# Side-chain replacements in a minibinder against a Mycobacteroides DUF4333 protein

The starting design was an 85-residue minibinder that lay against the target, a DUF4333 domain-containing protein from Mycobacteroides, using two helices and the loop between them.

Target sequence: MLSAARASTLTATLFLAGCSVGEVGYSSEVQVSSDKLASSVKQWLVDHDYEAKMVSCAGNLSGVAGAIQKCVMTSPDSSERGVTVTVNKVEGTAIDYDIRLDK

Starting design: SLKEFIRQQIQNLEDLIGEEGVPREALYNLGKNTYKAMKKRMSKKDQREVERELEKLKKMKDDPDVSDEEFLKQLIKIMKMLEAN

The predicted pose of the binder on its target:
């Protein structure tokens, strides 16, 4: 059962002093890069007591509600497990997404 | 590009076939939002066709007799219609 990630929302919001991150939410270029997504997914897995040695993602996560990206968690014993990332909503520059471990 | 996005989402959806408990509400939103992004590029005939398929998907989203595989295949059909313009 892959409900360990239920109701978890990861928001990649970063505010630099003196600047607003003025990004168009849905339009063509709001994304989480594959490398940044992999790092966030790995951190989430570690925070939820999974032994994630490495995470790689097949591509960027687009800032479109409902968009999906697939990632792979590699454990220290070299076994692999799929991870599905789904965008819940996009508000300005913030992309809220859920992380789900595949079977 | 929007077409590259659609192609990647089709691949991701195909990779979900066989998984249990797919997030139907979010996936319906994917179809709806992708259509909104494509709508202005499409003929009125094609708009009506996609809208009919999206309405079917909306009903399938809440229907417990529809399997996750059937739901995913309907969404993939819609995404392929959008990819073709």
């Amino acid at each position: 059962m892959l409900s360990a990630a239920r109701a978890s929302t990861l928001t990649a919001t970063l505010f630099l002093a003196g600047c607003s991150v003025g990004e168009v939410g849905y339009s063509s270029e709001v994304q989480v890069s594959s490398d940044k997504l992999a790092s966030s997914v790995k951190q989430w897995l570690v925070d939820h007591d999974y032994e994630a040695k490495m995470v790689s993602c097949a591509g960027n996560l687009s800032g479109v509600a409902g968009a999906i990206q697939k990632c792979v968690m590699t454990s220290p014993d070299s076994s692999e497990r799929g991870v599905t990332v789904t965008v819940n909503k996009v508000e300005g520059t913030a992309i809220d997404y859920d992380i789900r471990l595949d079977k | 590009s929007l077409k590259e996005f659609i192609r990647q989402q089709i691949q991701n959806l195909e990779d979900l076939i066989g998984e249990e408990g797919v997030p139907r509400e979010a996936l319906y939103n994917l179809g709806k939002n992708t259509y909104k992004a494509m709508k202005k590029r499409m003929s009125k005939k094609d708009q009506r066709e996609v809208e009919r398929e999206l309405e079917k998907l909306k009903k399938m989203k809440d229907d417990p007799d529809v399997s996750d595989e059937e739901f995913l295949k309907q969404l993939i059909k819609i995404m392929k219609m959008l990819e073709a313009n």

On the binder's first helix, F5, Q9, N12, L13 and L16 contacted the target's S62, V64, A67, I68, K70 and T84. The connecting loop reached target T86, R100, D102 and K103, while the second helix met target Y26, A65, G66 and I68.

All structures and binding effects here were computed and would need confirming by experiment. Each variant was made from, and compared with, the best design so far, called the parent sequence.

## G21→Q

Binder G21, in the connecting loop, only grazed target R100. In a word, the prediction for G21→Q was "better", and the replacement was kept. Glutamine also just brushed R100, and binder L27 lost its packing on target I68, so the contacts did not explain the gain.

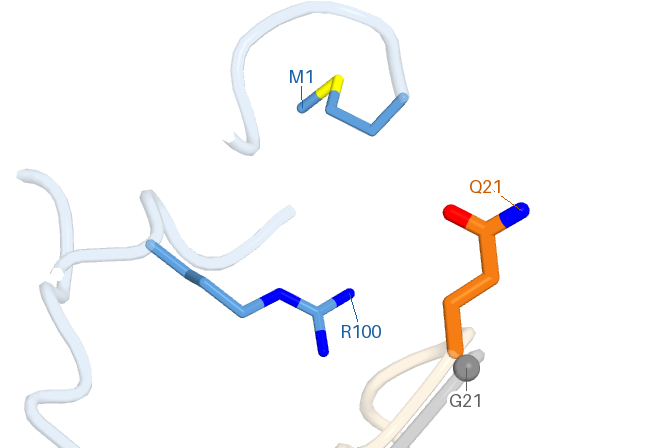
G21→Q near target M1 and R100, with the old side chain gray, the new one orange and target residues blue. Here and below, any dashes link polar atoms that lie close in one sampled model; the text goes by what most predictions agree on, which may be fewer bonds.

## L30→F

Binder L30, on the second helix, packed against target G66 and A67. In predicted binding, the L30→F variant was severely impaired. It could not be placed reliably on the target. Glycine lets a partner approach the backbone closely, and a rigid ring may have been too bulky for that fit.

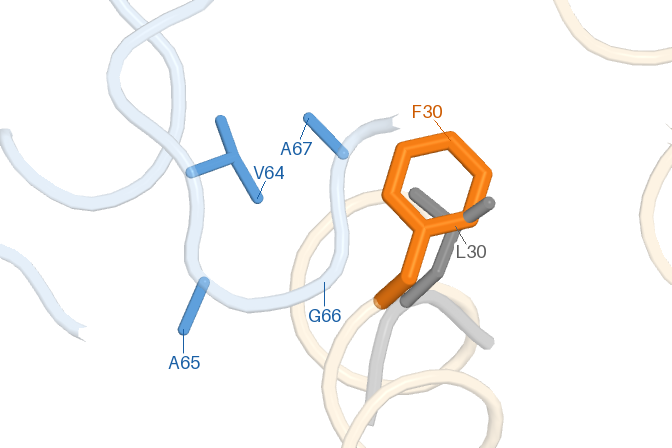
L30→F beside target V64, A65, G66 and A67.

## Q9→N + V22→I

Binder Q9, on the first helix, packed on target A67 and hydrogen-bonded to the I68 backbone, while loop residue V22 skimmed target R100. Relative to the parent sequence, the pair was predicted to be highly detrimental. N9 kept the hydrogen bond but lost the packing, I22 had no lasting contact, and binder A37 left target Y26, although binder E20 and L27 gained packing. Asparagine may have been too short, but neither replacement was tested alone.

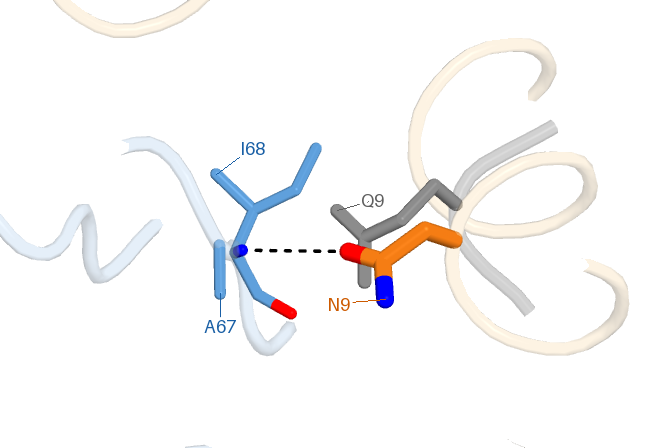
Q9→N beside target A67 and I68.

## L2→Y

Binder L2, at the start of the first helix, rested on target Y26. The model cast L2→Y as a downgrade to binding. Tyrosine still packed on Y26, so no lost contact accounted for this; the larger ring perhaps fitted less comfortably.

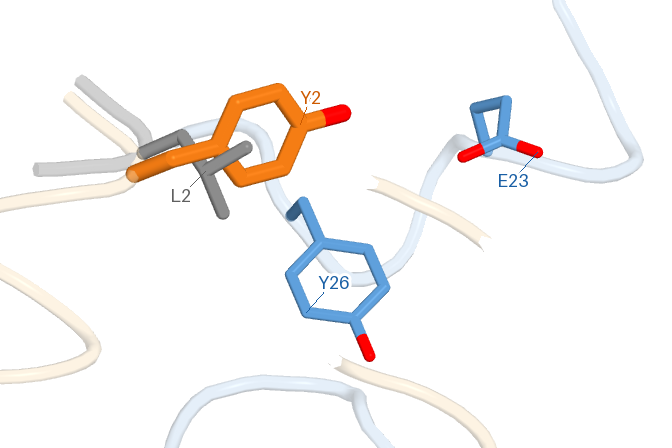
L2→Y near target E23 and Y26.

## R41→M

Binder R41, on the second helix, had no persistent contact with the target. The R41→M change was computed to be about neutral for binding, and the parent sequence was retained. Methionine made no steady contact either, which suggested that the position lay outside the interface.

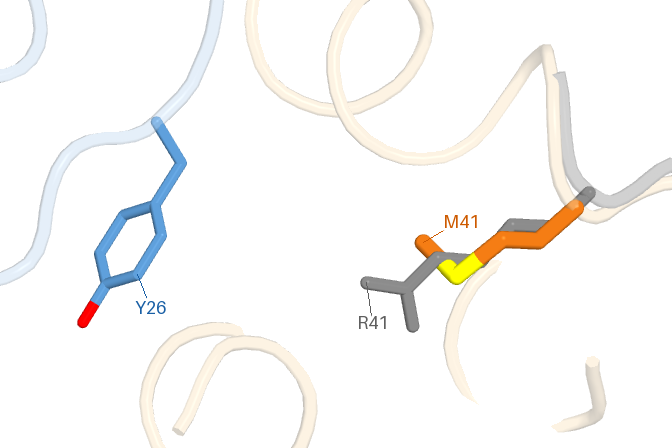
R41→M with target Y26.

## L16→D

Binder L16, on the first helix, packed against target I68 and T84. Summed up in a word, the computed result of L16→D was "better", and this variant became the parent sequence. Aspartate gave up the packing for salt bridges to target K70 and R100. Pairing with two positive side chains apparently outweighed both that loss and the nearby negative charge of target D102.

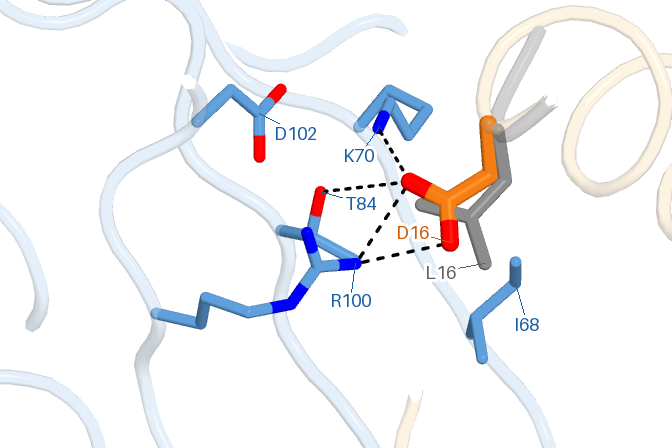
L16→D among target I68, K70, T84, R100 and D102.

## L30→M

In the new parent sequence, binder L30 lay against target G66. As modelled, binding of the L30→M variant was impaired. Methionine still covered G66, but binder N33 lost its hydrogen bond to the backbone of target A65. The longer, unbranched side chain may have seated the second helix less well.

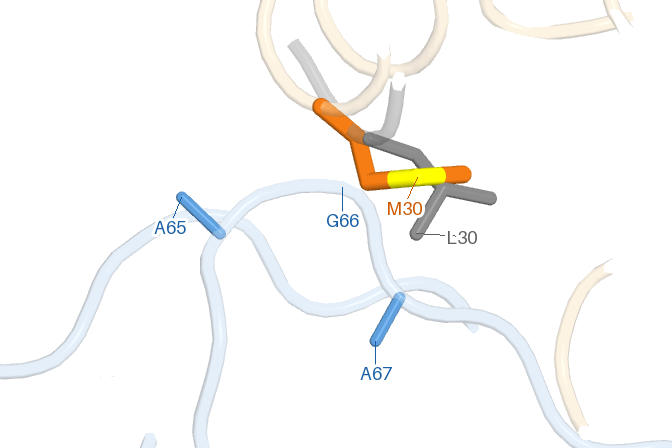
L30→M beside target A65, G66 and A67.

## Q9→M + L30→Q

Binder Q9 contacted target A67 and the I68 backbone, and binder L30 covered target G66. Compared with the parent sequence, these replacements were expected to be very damaging to binding. No dependable bound arrangement emerged. Methionine could not supply glutamine's side-chain hydrogen bond, and Q30 brought a polar group to a packing site, so either could have been responsible.

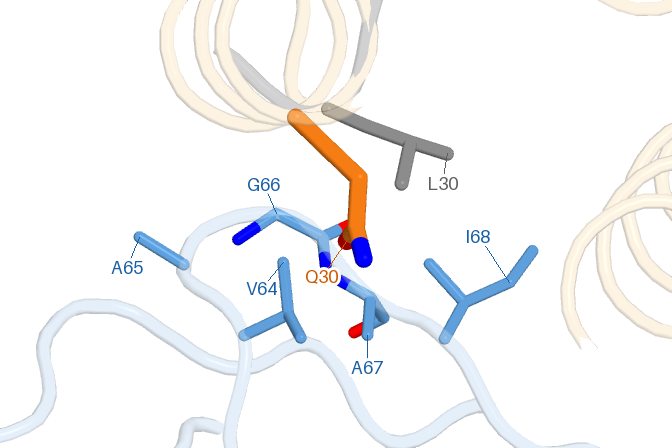
L30→Q, laid onto the parent's pose, near target V64 to I68.

## L2→Y + D16→W

Binder L2 packed on target Y26, and binder D16 paired with target K70 and R100. In the predictions, L2→Y + D16→W amounted to a major downgrade. The variant's position on the target was uncertain. L2→Y had already been unfavorable in an earlier parent, and tryptophan probably added to the cost by putting a large, neutral ring in place of the salt bridges.

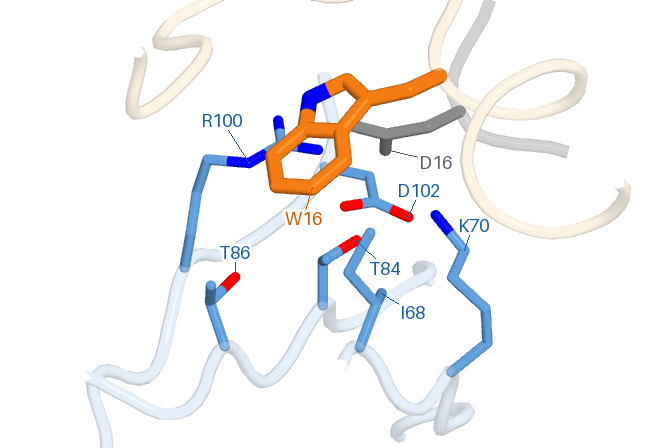
D16→W among target I68, K70, T84, T86, R100 and D102.

## L2→I

Binder L2 again began in contact with target Y26. The L2→I change made little difference to predicted binding and was not adopted here. Isoleucine, similar in size and equally nonpolar, preserved the contact. Elsewhere, binder V22 took over from P23 on target T86, and binder L13 lost its packing on target I68.

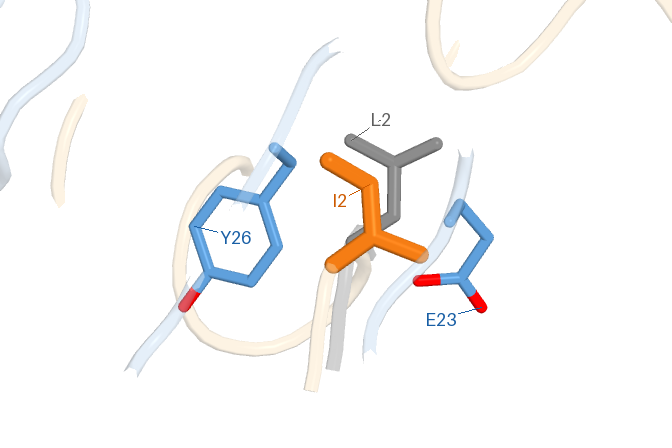
L2→I near target E23 and Y26.

## K40→R

Binder K40, on the second helix, did not consistently touch the target. One word covered the prediction for K40→R: "neutral". Arginine kept the positive charge and likewise found no regular partner, and the parent sequence stood.

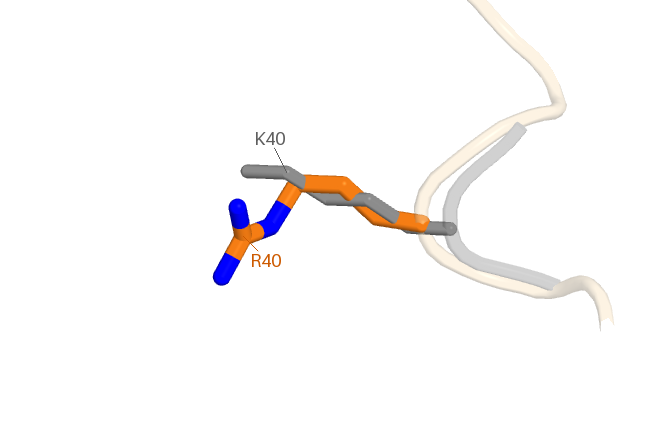
K40→R, with no target residue close enough to be drawn.

## E19→D + Q21→E

In the binder's loop, E19 packed on target D102 despite their like charges and hydrogen-bonded to the K103 backbone, while Q21 lightly touched target R100. Binding of this variant was predicted to be greatly weakened. D19 formed a salt bridge with R100 but lost the packing and hydrogen bond, remaining close to D102. E21 still only grazed R100, and binder N33 lost its bond to target A65. Lost backbone bonds and extra negative charge were plausible causes, though the two replacements could not be separated.

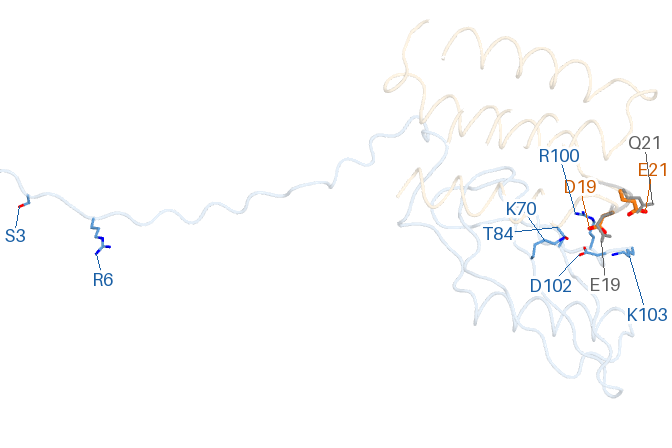
E19→D + Q21→E near target K70, T84, R100, D102 and K103.

## D15→L + L30→H

Binder D15, on the first helix, made marginal contact with target K70, and binder L30 packed on target G66. Against the parent sequence, the combination was computed to be strongly detrimental. The model found no convincing placement for it. A ring at position 30 may again have fitted poorly, but removing a negative charge near K70 could also have contributed.

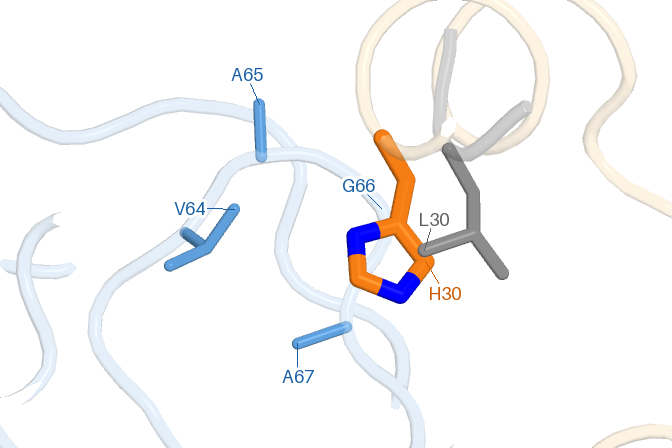
L30→H beside target V64, A65, G66 and A67.

## L2→R

Binder L2 provided a nonpolar contact with target Y26. L2→R registered as a downgrade in predicted binding. Arginine kept that contact and added packing and a salt bridge with target E23, so the contacts alone did not explain the decline. Together with the tyrosine and isoleucine variants, this suggested a preference for a compact aliphatic side chain.

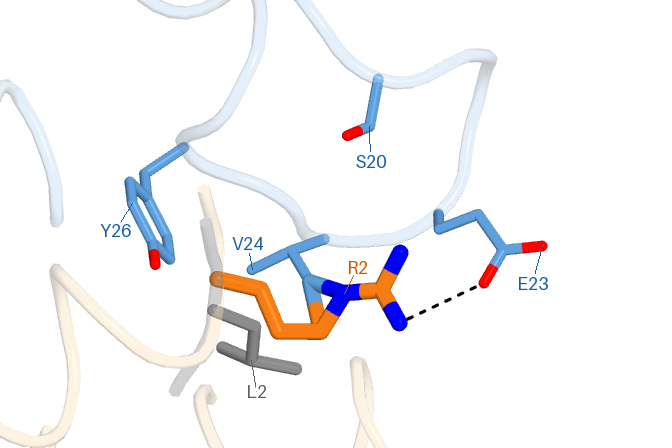
L2→R near target S20, E23, V24 and Y26.

## L2→I + N12→L

Binder L2 touched target Y26, while N12, on the first helix, packed on target I68 and K70 and hydrogen-bonded to the I68 backbone. This change helped predicted binding, and both replacements were carried forward.

I2 stayed on Y26, and L12 exchanged the hydrogen bond for packing across target I68, Q69 and K70. The binder shifted, bringing its Q21 to target D102 and the K103 backbone, and its V22 to target I68. Binder D16 moved away from target R100 and D102, and binder E19 stopped packing on D102. Because L2→I alone had been neutral, N12→L was the likelier source of the gain, perhaps through broader nonpolar contact with the strand.

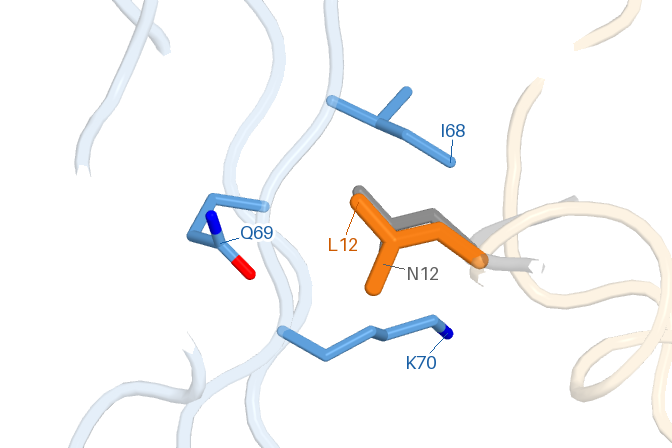
N12→L beside target I68, Q69 and K70.

## I2→V + Q9→W

Binder I2 packed on target Y26, and binder Q9 still met target A67 and the I68 backbone. Put briefly, the prediction for this pair was "far worse". No well-defined complex was obtained. Tryptophan may have been too large to lie against the strand, although the smaller valine could have shared the blame.

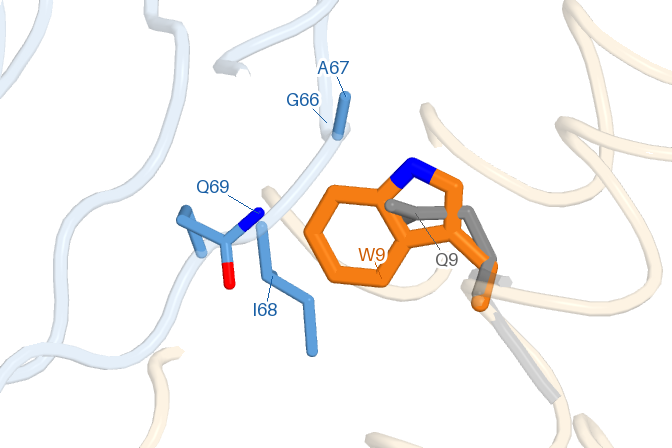
Q9→W, laid onto the parent's pose, near target G66, A67, I68 and Q69.

## The final design and what the target favors

The best design overall carried L2→I + N12→L + L16→D + G21→Q. It was predicted to bind far better than the starting design, with a confidently modelled interface.

Final design: SIKEFIRQQIQLLEDDIGEEQVPREALYNLGKNTYKAMKKRMSKKDQREVERELEKLKKMKDDPDVSDEEFLKQLIKIMKMLEAN

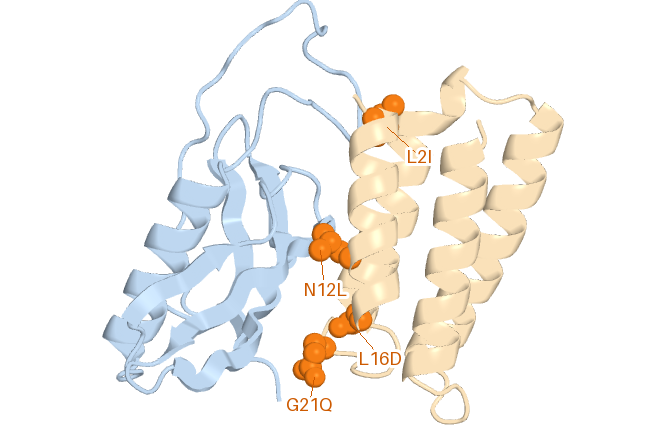
The final complex, with the target pale blue, the binder pale orange and side chains that differ from the start as orange spheres.

The predictions favored close, largely nonpolar coverage of the target strand from G66 to K70. Binder L30 lay on G66, F5 on A67 and the neighboring loops, and L12, L13 and V22 on I68. Leucine or isoleucine at binder position 2 suited target Y26.

Polar side chains were favored where they had specific partners. Binder Q9 and N33 bonded to the backbone of target I68 and A65, and an aspartate at binder position 16 paired with target K70. Glutamine was preferred to glycine at binder position 21, where it finally contacted target R100, D102 and K103. The replacements at binder positions 40 and 41 mattered little.

The predictions argued against tyrosine or arginine at binder position 2 and against replacing L30, even with methionine. Changing Q9, putting tryptophan at position 16, and shortening E19 while making position 21 acidic also appeared unfavorable, although these were seen only in paired replacements.